# Shaping a minibinder against phosphoheptose isomerase

Let us begin with a histidine. It sits on a helix of our target, phosphoheptose isomerase, and its ring offers both a flat surface to lean on and nitrogens for hydrogen bonding. Around it lie polar helical side chains, hydrophobic strand residues and loops with exposed backbone.

Here is the target: MKQKIANTIRESIAVKEAICQDEQLLNTIQQVAETITHSLQTDNKILFCGNGGSAADAQHLAAEFSGRFYKDRTPLYAEALHCNTSYMTAVGNDYGYDQVYARILQGIGKPGDVLVAISTSGNSVNILEAIKTAKEKGMIVVSMTGSTGGKMKEGSDFLINIPSTDTPRIQEAHITVGHIICEIVENNLFG

Here is the starting minibinder, 63 residues long: GERYRLTPAEQRDLALAMRFLRRAANGDPDSLRPALALFRVLRVRYEEWRSGRDPRRRRRRRR

This is the structural model for those sequences.
Amino acid sequence: MKQKIANTIRESIAVKEAICQDEQLLNTIQQVAETITHSLQTDNKILFCGNGGSAADAQHLAAEFSGRFYKDRTPLYAEALHCNTSYMTAVGNDYGYDQVYARILQGIGKPGDVLVAISTSGNSVNILEAIKTAKEKGMIVVSMTGSTGGKMKEGSDFLINIPSTDTPRIQEAHITVGHIICEIVENNLFG
Amino acid sequence: GERYRLTPAEQRDLALAMRFLRRAANGDPDSLRPALALFRVLRVRYEEWRSGRDPRRRRRRRR
Repeated sequence: MKQKIANTIRESIAVKEAICQDEQLLNTIQQVAETITHSLQTDNKILFCGNGGSAADAQHLAAEFSGRFYKDRTPLYAEALHCNTSYMTAVGNDYGYDQVYARILQGIGKPGDVLVAISTSGNSVNILEAIKTAKEKGMIVVSMTGSTGGKMKEGSDFLINIPSTDTPRIQEAHITVGHIICEIVENNLFG
Repeated sequence: GERYRLTPAEQRDLALAMRFLRRAANGDPDSLRPALALFRVLRVRYEEWRSGRDPRRRRRRRR
């Protein structure tokens, strides 16, 4: 049992080590941080969406911007798209769960806003619909996914594809990269 | 008559797009994608203005 626990932790470490060796992915992460910094400086907002554990990631990362991360600083305009449960149940019931993220973006998405779309498979339909709508609204799309990229590759301006196909390992890396982006953006704006 | 002018925010979008484009020309081809994303932002804003959906244009002339 203890050996199985250690091995699982080592799998998570191995994913992060592979990220460190991927110069193209590191460059993408840097470019995402630059782009988010720019959007927040130009009166734009950062919106996050995901499903299940990736909805928790969306809400978590949005709070790091809108509340604080390391620095005591003014709030930044960031929000996760699933947090109004009345909205989620109404739109899910009336238009289908595939449309819950796309429909809110039709109302609140503006040119230069950033969508951070999170799907470990890259194939979640409500995330793909959100990406399509974001592009039509002139938003910049940052996709966080697994190694294959799935269908998210099309439509993404930035693809953060974690080198794993195992959902828990991907989500551990997503939050790690998300925190790194938050730290860089905070330092760029307030440092 | 009405003339489209880049706002200060849109001028900053253009400046960043040009910086990414220069990086792409200087051996970082991955920088082309963010440059193109910012040009799409600018294009969508121009099309909104041209079609009469931009609040700046509506605010000036509409009741």

Every structure and outcome we discuss comes from computation, and none from experiment.

The binder's first helix runs past that histidine, target H38, and its neighbours E34 and T42. A loop leads into the second helix, which crosses target F158, D157 and I140. In each round we compare a variant with the parent, meaning the best design so far. Changes always refer to the binder.

## Round 1: A9R, R23H, S31F and R33N

In the first helix, A9 rests on target T42 and R23 forms a salt bridge with target E34. In the second, S31 hydrogen-bonds to target Q31, while R33 bonds to the backbone of target S156 and lies against D157.

Together, the changes are predicted to destabilize the complex severely. The model finds no reliable placement for the binder. Losing several polar links at once may be responsible, but we cannot single one out.

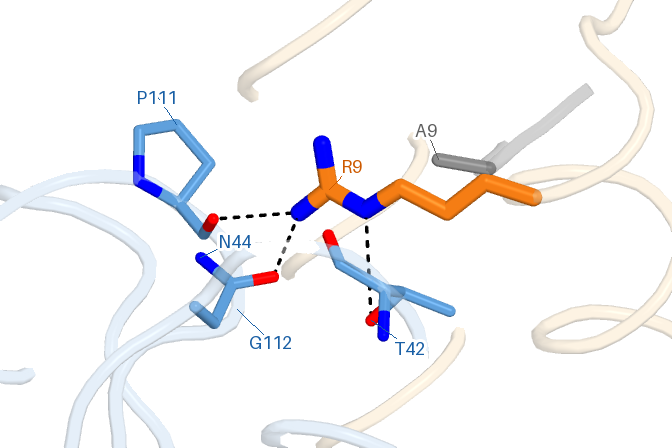
A9R is shown with the old side chain in gray, the new one in orange, and target T42, N44, P111 and G112 in blue. The close-ups each come from a single predicted structure, whose polar contacts are dashed; the text follows the consensus of the predictions, so the two can differ.

## Round 2: R33P

Now proline alone replaces the arginine that reaches target S156 and D157. The change is predicted to be harmless, though no improvement, so the parent stays. Proline loses the hydrogen bond and only grazes target D157, which suggests that this bond contributes little.

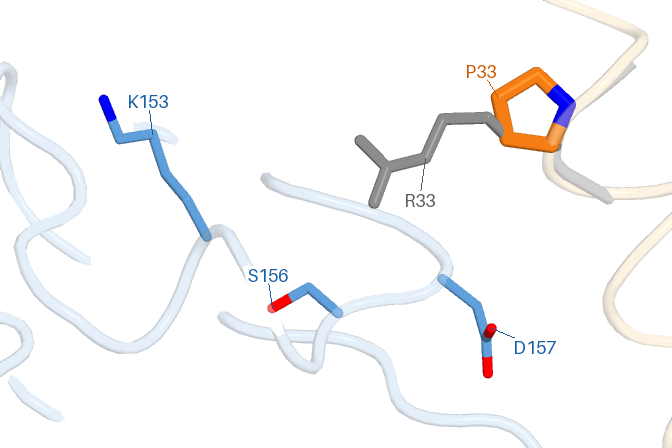
R33P appears beside target K153, S156 and D157.

## Round 3: L38F

L38, in the second helix, hardly reaches target I140. With phenylalanine there, the modelled interaction is about as strong as before, and we keep leucine. The ring does settle against target T35, H38 and I140, so added contact does not automatically bring a predicted gain.

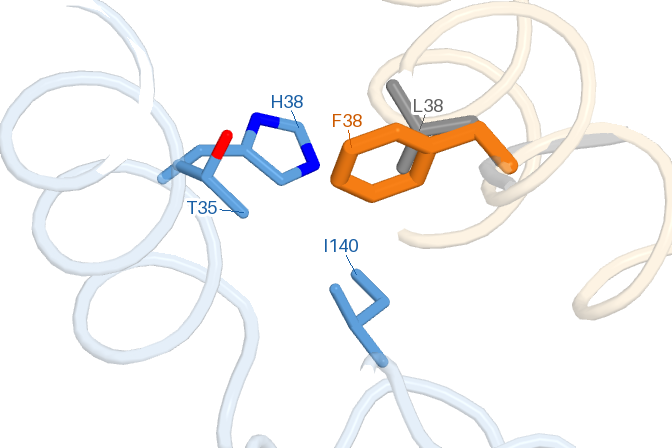
L38F is drawn with target T35, H38 and I140.

## Round 4: A9P, R12M, S31D and L38A

A9 and R12 both lean on target T42, S31 bonds to target Q31, and L38 brushes target I140. This set is expected to leave affinity roughly unchanged and is not retained.

P9 and M12 still meet target T42, D31 skims target Q24, and A38 has no lasting partner. Elsewhere, R33 loses its bond to target S156, while R45 gains one to the backbone of target P111. Gains and losses may simply cancel.

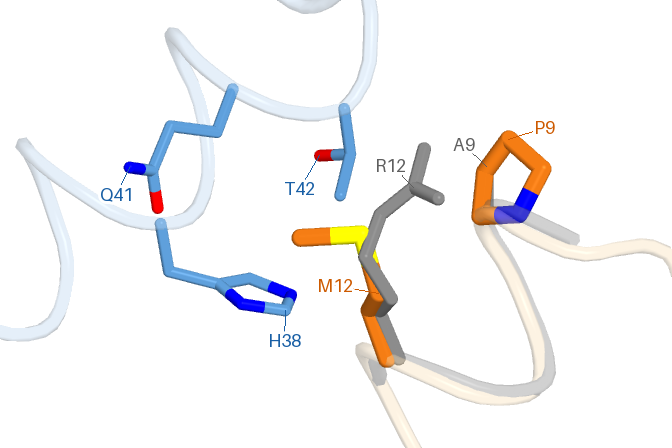
R12M and A9P are shown near target H38, Q41 and T42.

## Round 5: L16H, D28Q, R40W and V44Y

L16 lies on target H38, the loop residue D28 brushes target N27 and Q31, and V44 sits on target G138. R40 forms a salt bridge with target D157, bonds to the backbone of target M139, and lies against target K135 despite their shared positive charge.

The modelled interaction gets much weaker, and no dependable arrangement emerges. Two bulky rings could be crowding the target's loop, although any of the changes might contribute.

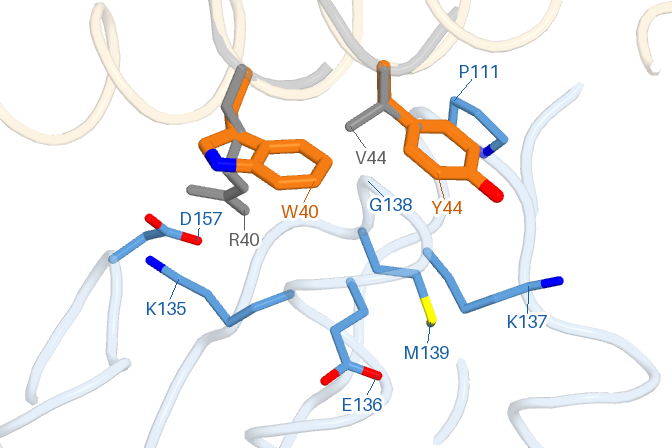
R40W and V44Y, laid onto the parent's pose, appear with target K135, G138, M139 and D157.

## Round 6: V44L

Here the valine on target G138 grows by one carbon. This is expected to reduce affinity, and the binder can no longer be placed with confidence. Because glycine has no side chain, position 44 faces backbone directly, and there may be little room for anything longer than valine.

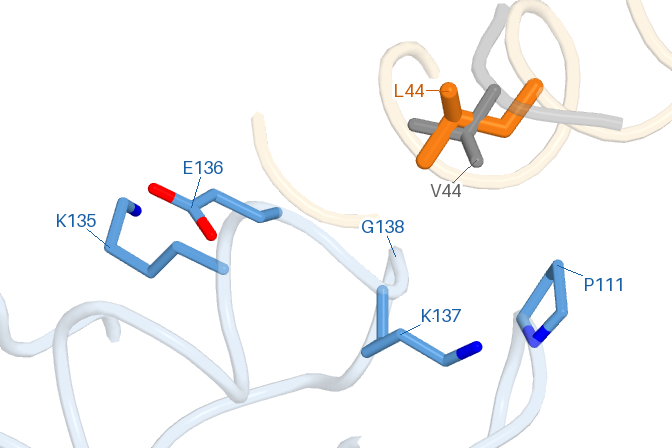
V44L is drawn with target P111 and the stretch from K135 to G138.

## Round 7: R12S

Back in the first helix, serine replaces the long arginine resting on target T42. The change is predicted to stabilize the complex, and it enters the parent.

Serine makes only glancing contact with target H38 and T42, so new contacts do not explain the gain. Perhaps a large, flexible, charged side chain costs more to confine here than its packing repays.

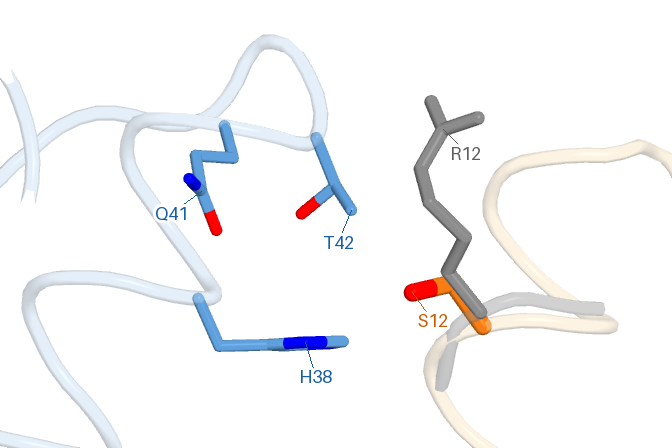
R12S appears with target H38, Q41 and T42.

## Round 8: S12H, R19N, F20L and R45M

In this parent, S12 skims target H38 and T42, R19 pairs with the charge of target E34, F20 leans on target Q31, and R45 rests on target P111. Replacing all four is expected to hurt badly. No trustworthy pose remains, so the loss of the salt bridge or the aromatic ring is only a possible cause.

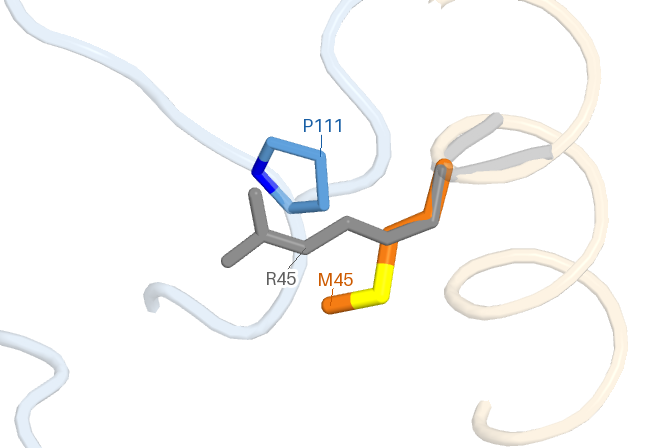
R45M is shown beside target P111.

## Round 9: D30T

D30, in the binder's loop, hydrogen-bonds to target Q24. With threonine in its place, the modelled interaction gets stronger, and we carry the change forward.

T30 nestles against target Q24 and bonds to target N27 and Q31, while F20 gains contact with target E34. Threonine probably suits these neutral amides because its hydroxyl can both donate and accept hydrogen bonds, and its methyl group adds packing.

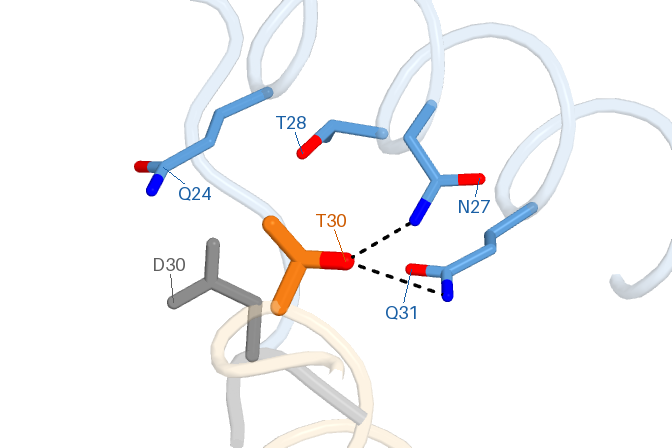
D30T is drawn among target Q24, N27, T28 and Q31.

## Round 10: R23T

What about threonine at position 23, where arginine makes a salt bridge with target E34? This one is predicted to be harmful. T23 has no persistent target contact, and both D28 and T30 lose their bonds to target Q31. The cost may therefore reflect a disturbed loop as much as the missing charge pair.

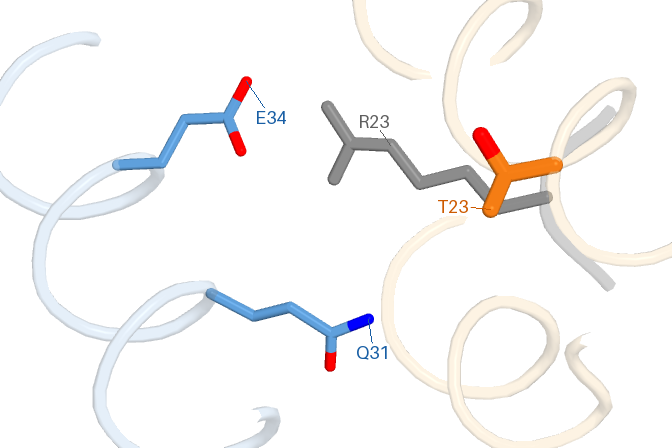
R23T appears near target Q31 and E34.

## Round 11: A9Y, D13Y, T30N and R40Y

A9 touches target T42, D13 bonds to target H38, T30 engages the target's cluster of amides, and R40 links target D157 and M139. The combination is expected to reduce affinity sharply. The binder's position becomes uncertain, plausibly because polar contacts are altered across the whole interface while three large rings need space.

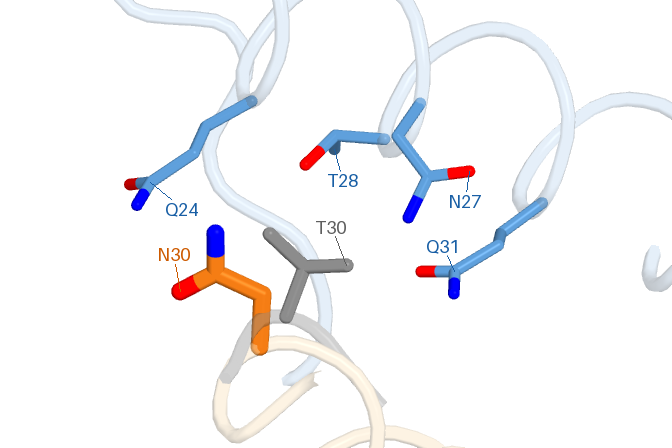
T30N, laid onto the parent's pose, is shown with target Q24, N27, T28 and Q31.

## Round 12: P29E

The loop proline P29 only just reaches target Q24. Glutamate is predicted to be harmless here, but offers no advantage and is not kept. Its contact with target Q24 is equally faint, as we might expect at the rim of an interface.

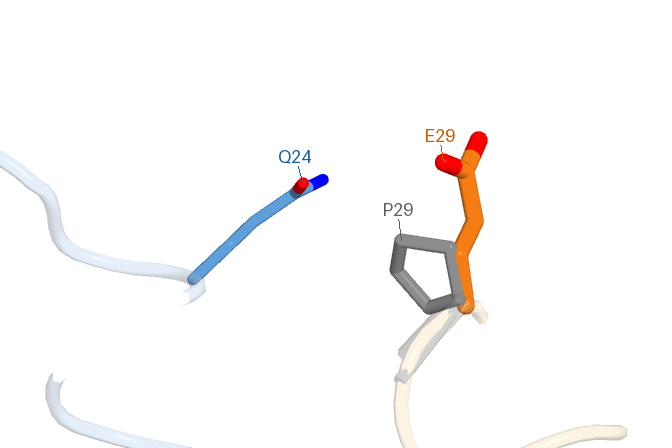
P29E is drawn beside target Q24.

## Round 13: R40L

Leucine removes the positive charge near target K135, along with the group that bonds to target D157 and M139. The modelled interaction becomes far weaker.

L40 merely grazes target K135, and a new contact between V44 and target P111 does not compensate. Arginine's polar contacts apparently outweigh any repulsion from the lysine.

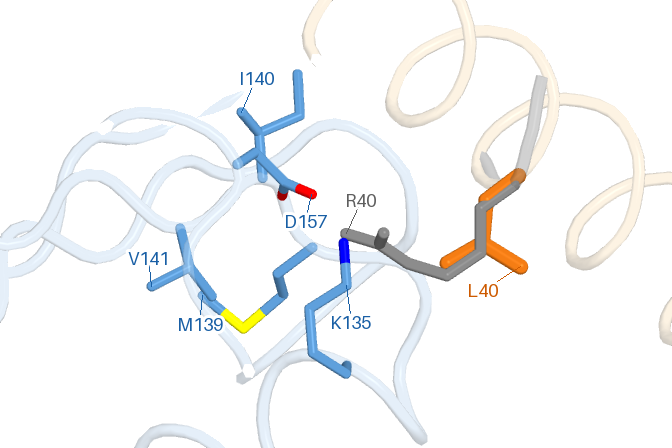
R40L appears with target K135, M139, I140 and D157.

## Round 14: D13F, R33E, R40P and R45M

D13 bonds to target H38. The three arginines all bond to target backbone: R33 at K153 and S156, R40 at M139, and R45 at P111. R40 also pairs with target D157.

These changes are predicted to destabilize the complex greatly, leaving no credible pose. Losing R40 could be enough, judging by the previous round, and proline may also distort the helix.

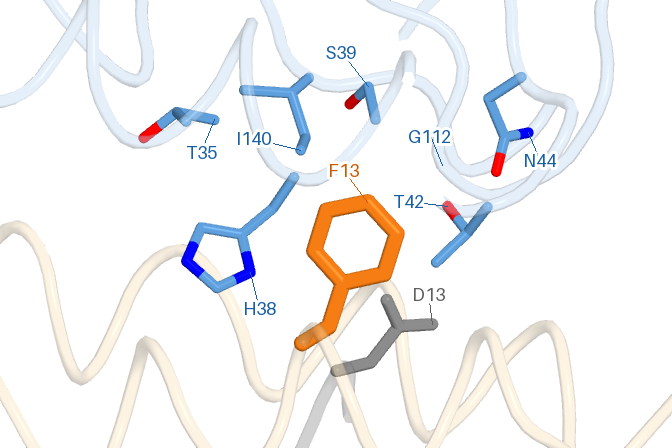
D13F is shown near target T35, H38, T42 and I140.

## Round 15: D13T, R23E, D28S and E48D

D13 bonds to target H38, R23 pairs with target E34, D28 now bonds to target N27 and Q31, and E48 rests on target P111. The set is expected to enhance affinity, and all four changes join the parent.

T13 presses against target H38 and bonds to it through both side chain and backbone. E23, S28 and D48 touch the target only lightly. Meanwhile S12 gains a bond to target H38, P29 settles on target Q24, and V44 reaches target P111, although L16 and F20 leave target E34. The closer fit around the histidine is a tempting explanation, but no variant isolates D13T.

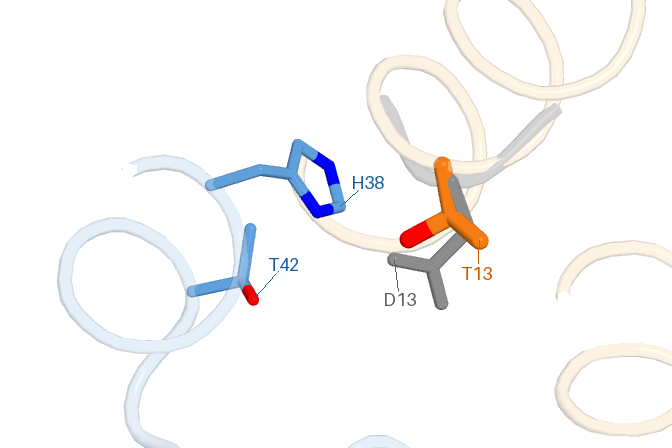
D13T is drawn with target H38 and T42.

## Round 16: P34V

P34, early in the second helix, sits against target F158. Valine there is expected to hurt. It keeps that contact and adds target Q31, yet S12 loses its bond to target H38, and T13 loses its packing and backbone bond there. A local change in shape may be shifting the other helix.

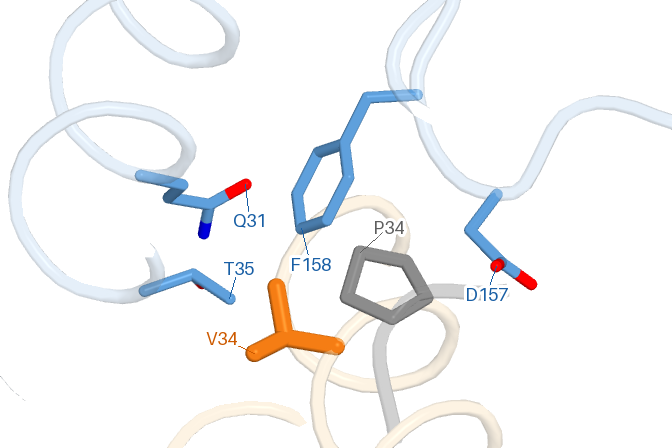
P34V appears among target Q31, T35, D157 and F158.

## Round 17: F20N

A small amide replaces the ring that leans on target Q31. The change is predicted to be very harmful. N20 scarcely reaches that glutamine, and the same S12 and T13 contacts with target H38 disappear again. The ring probably helps hold the first helix in position.

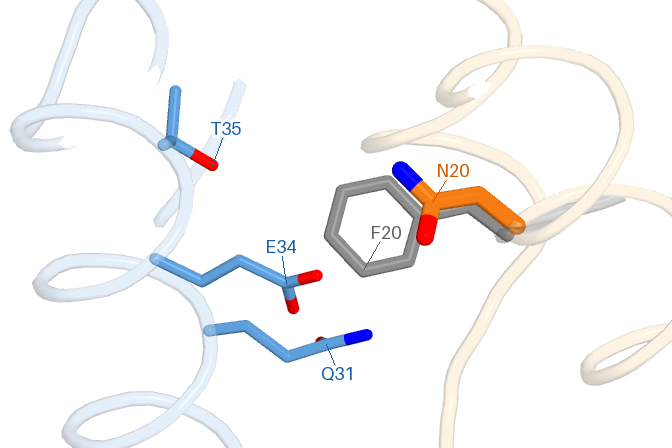
F20N is shown with target Q31, E34 and T35.

## Round 18: R40K

Lysine preserves the charge of the arginine that links target D157 and M139. The modelled interaction gets weaker.

K40 bonds to the backbone of target K135 instead. E23 gains a bond to target Q31 and P34 meets target D157, but P29 loses its packing and T30 its hydrogen bonds. Charge alone seems insufficient, presumably because arginine's broad guanidinium group can reach both partners.

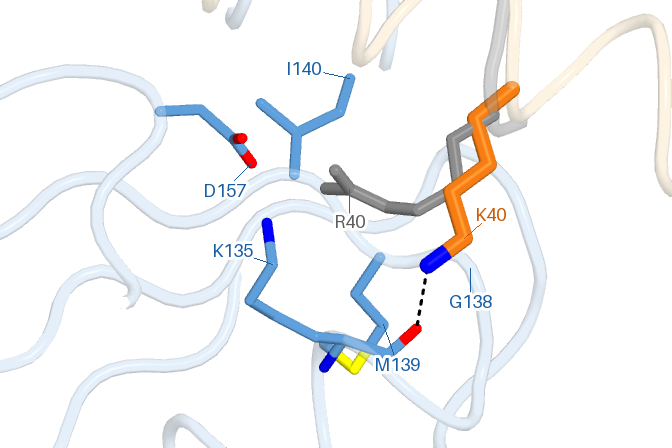
R40K is drawn with target K135, G138, M139 and D157.

## The design with R12S, D13T, R23E, D28S, D30T and E48D

The best design is the parent from round 15. Its interface is confidently modelled, and its predicted interaction is far stronger than that of the starting design.

Here is its sequence: GERYRLTPAEQSTLALAMRFLREAANGSPTSLRPALALFRVLRVRYEDWRSGRDPRRRRRRRR

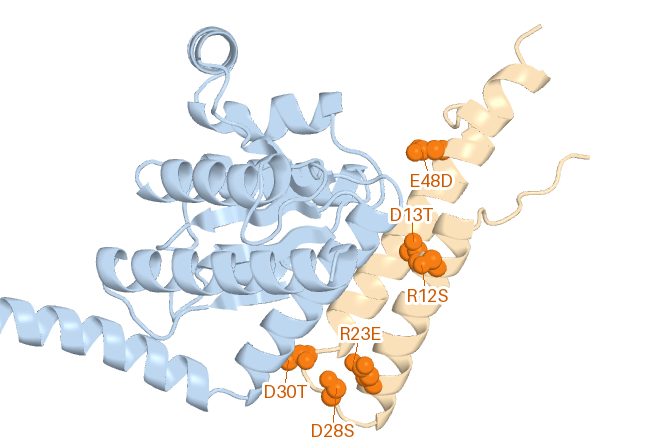
The whole final complex shows the target in pale blue and the binder in pale orange, with side chains that differ from the start as orange spheres.

So what does this target want? Around target H38, the predictions favor small hydroxyl side chains: serine at binder position 12 and, with less direct evidence, threonine at 13. Facing target Q24, N27 and Q31, they favor threonine at 30, with phenylalanine at 20 alongside. R19 supplies the remaining salt bridge to target E34.

On the binder's second helix, they favor proline at 34 against target F158, compact valine at 44 against target G138, and especially arginine at 40 to link target D157 and M139. Binder positions 29, 33 and 38 look more tolerant. The predictions argue against lengthening the side chain at 44, trading the ring at 20 for a small polar group, or replacing the arginine at 40, even with another positive charge.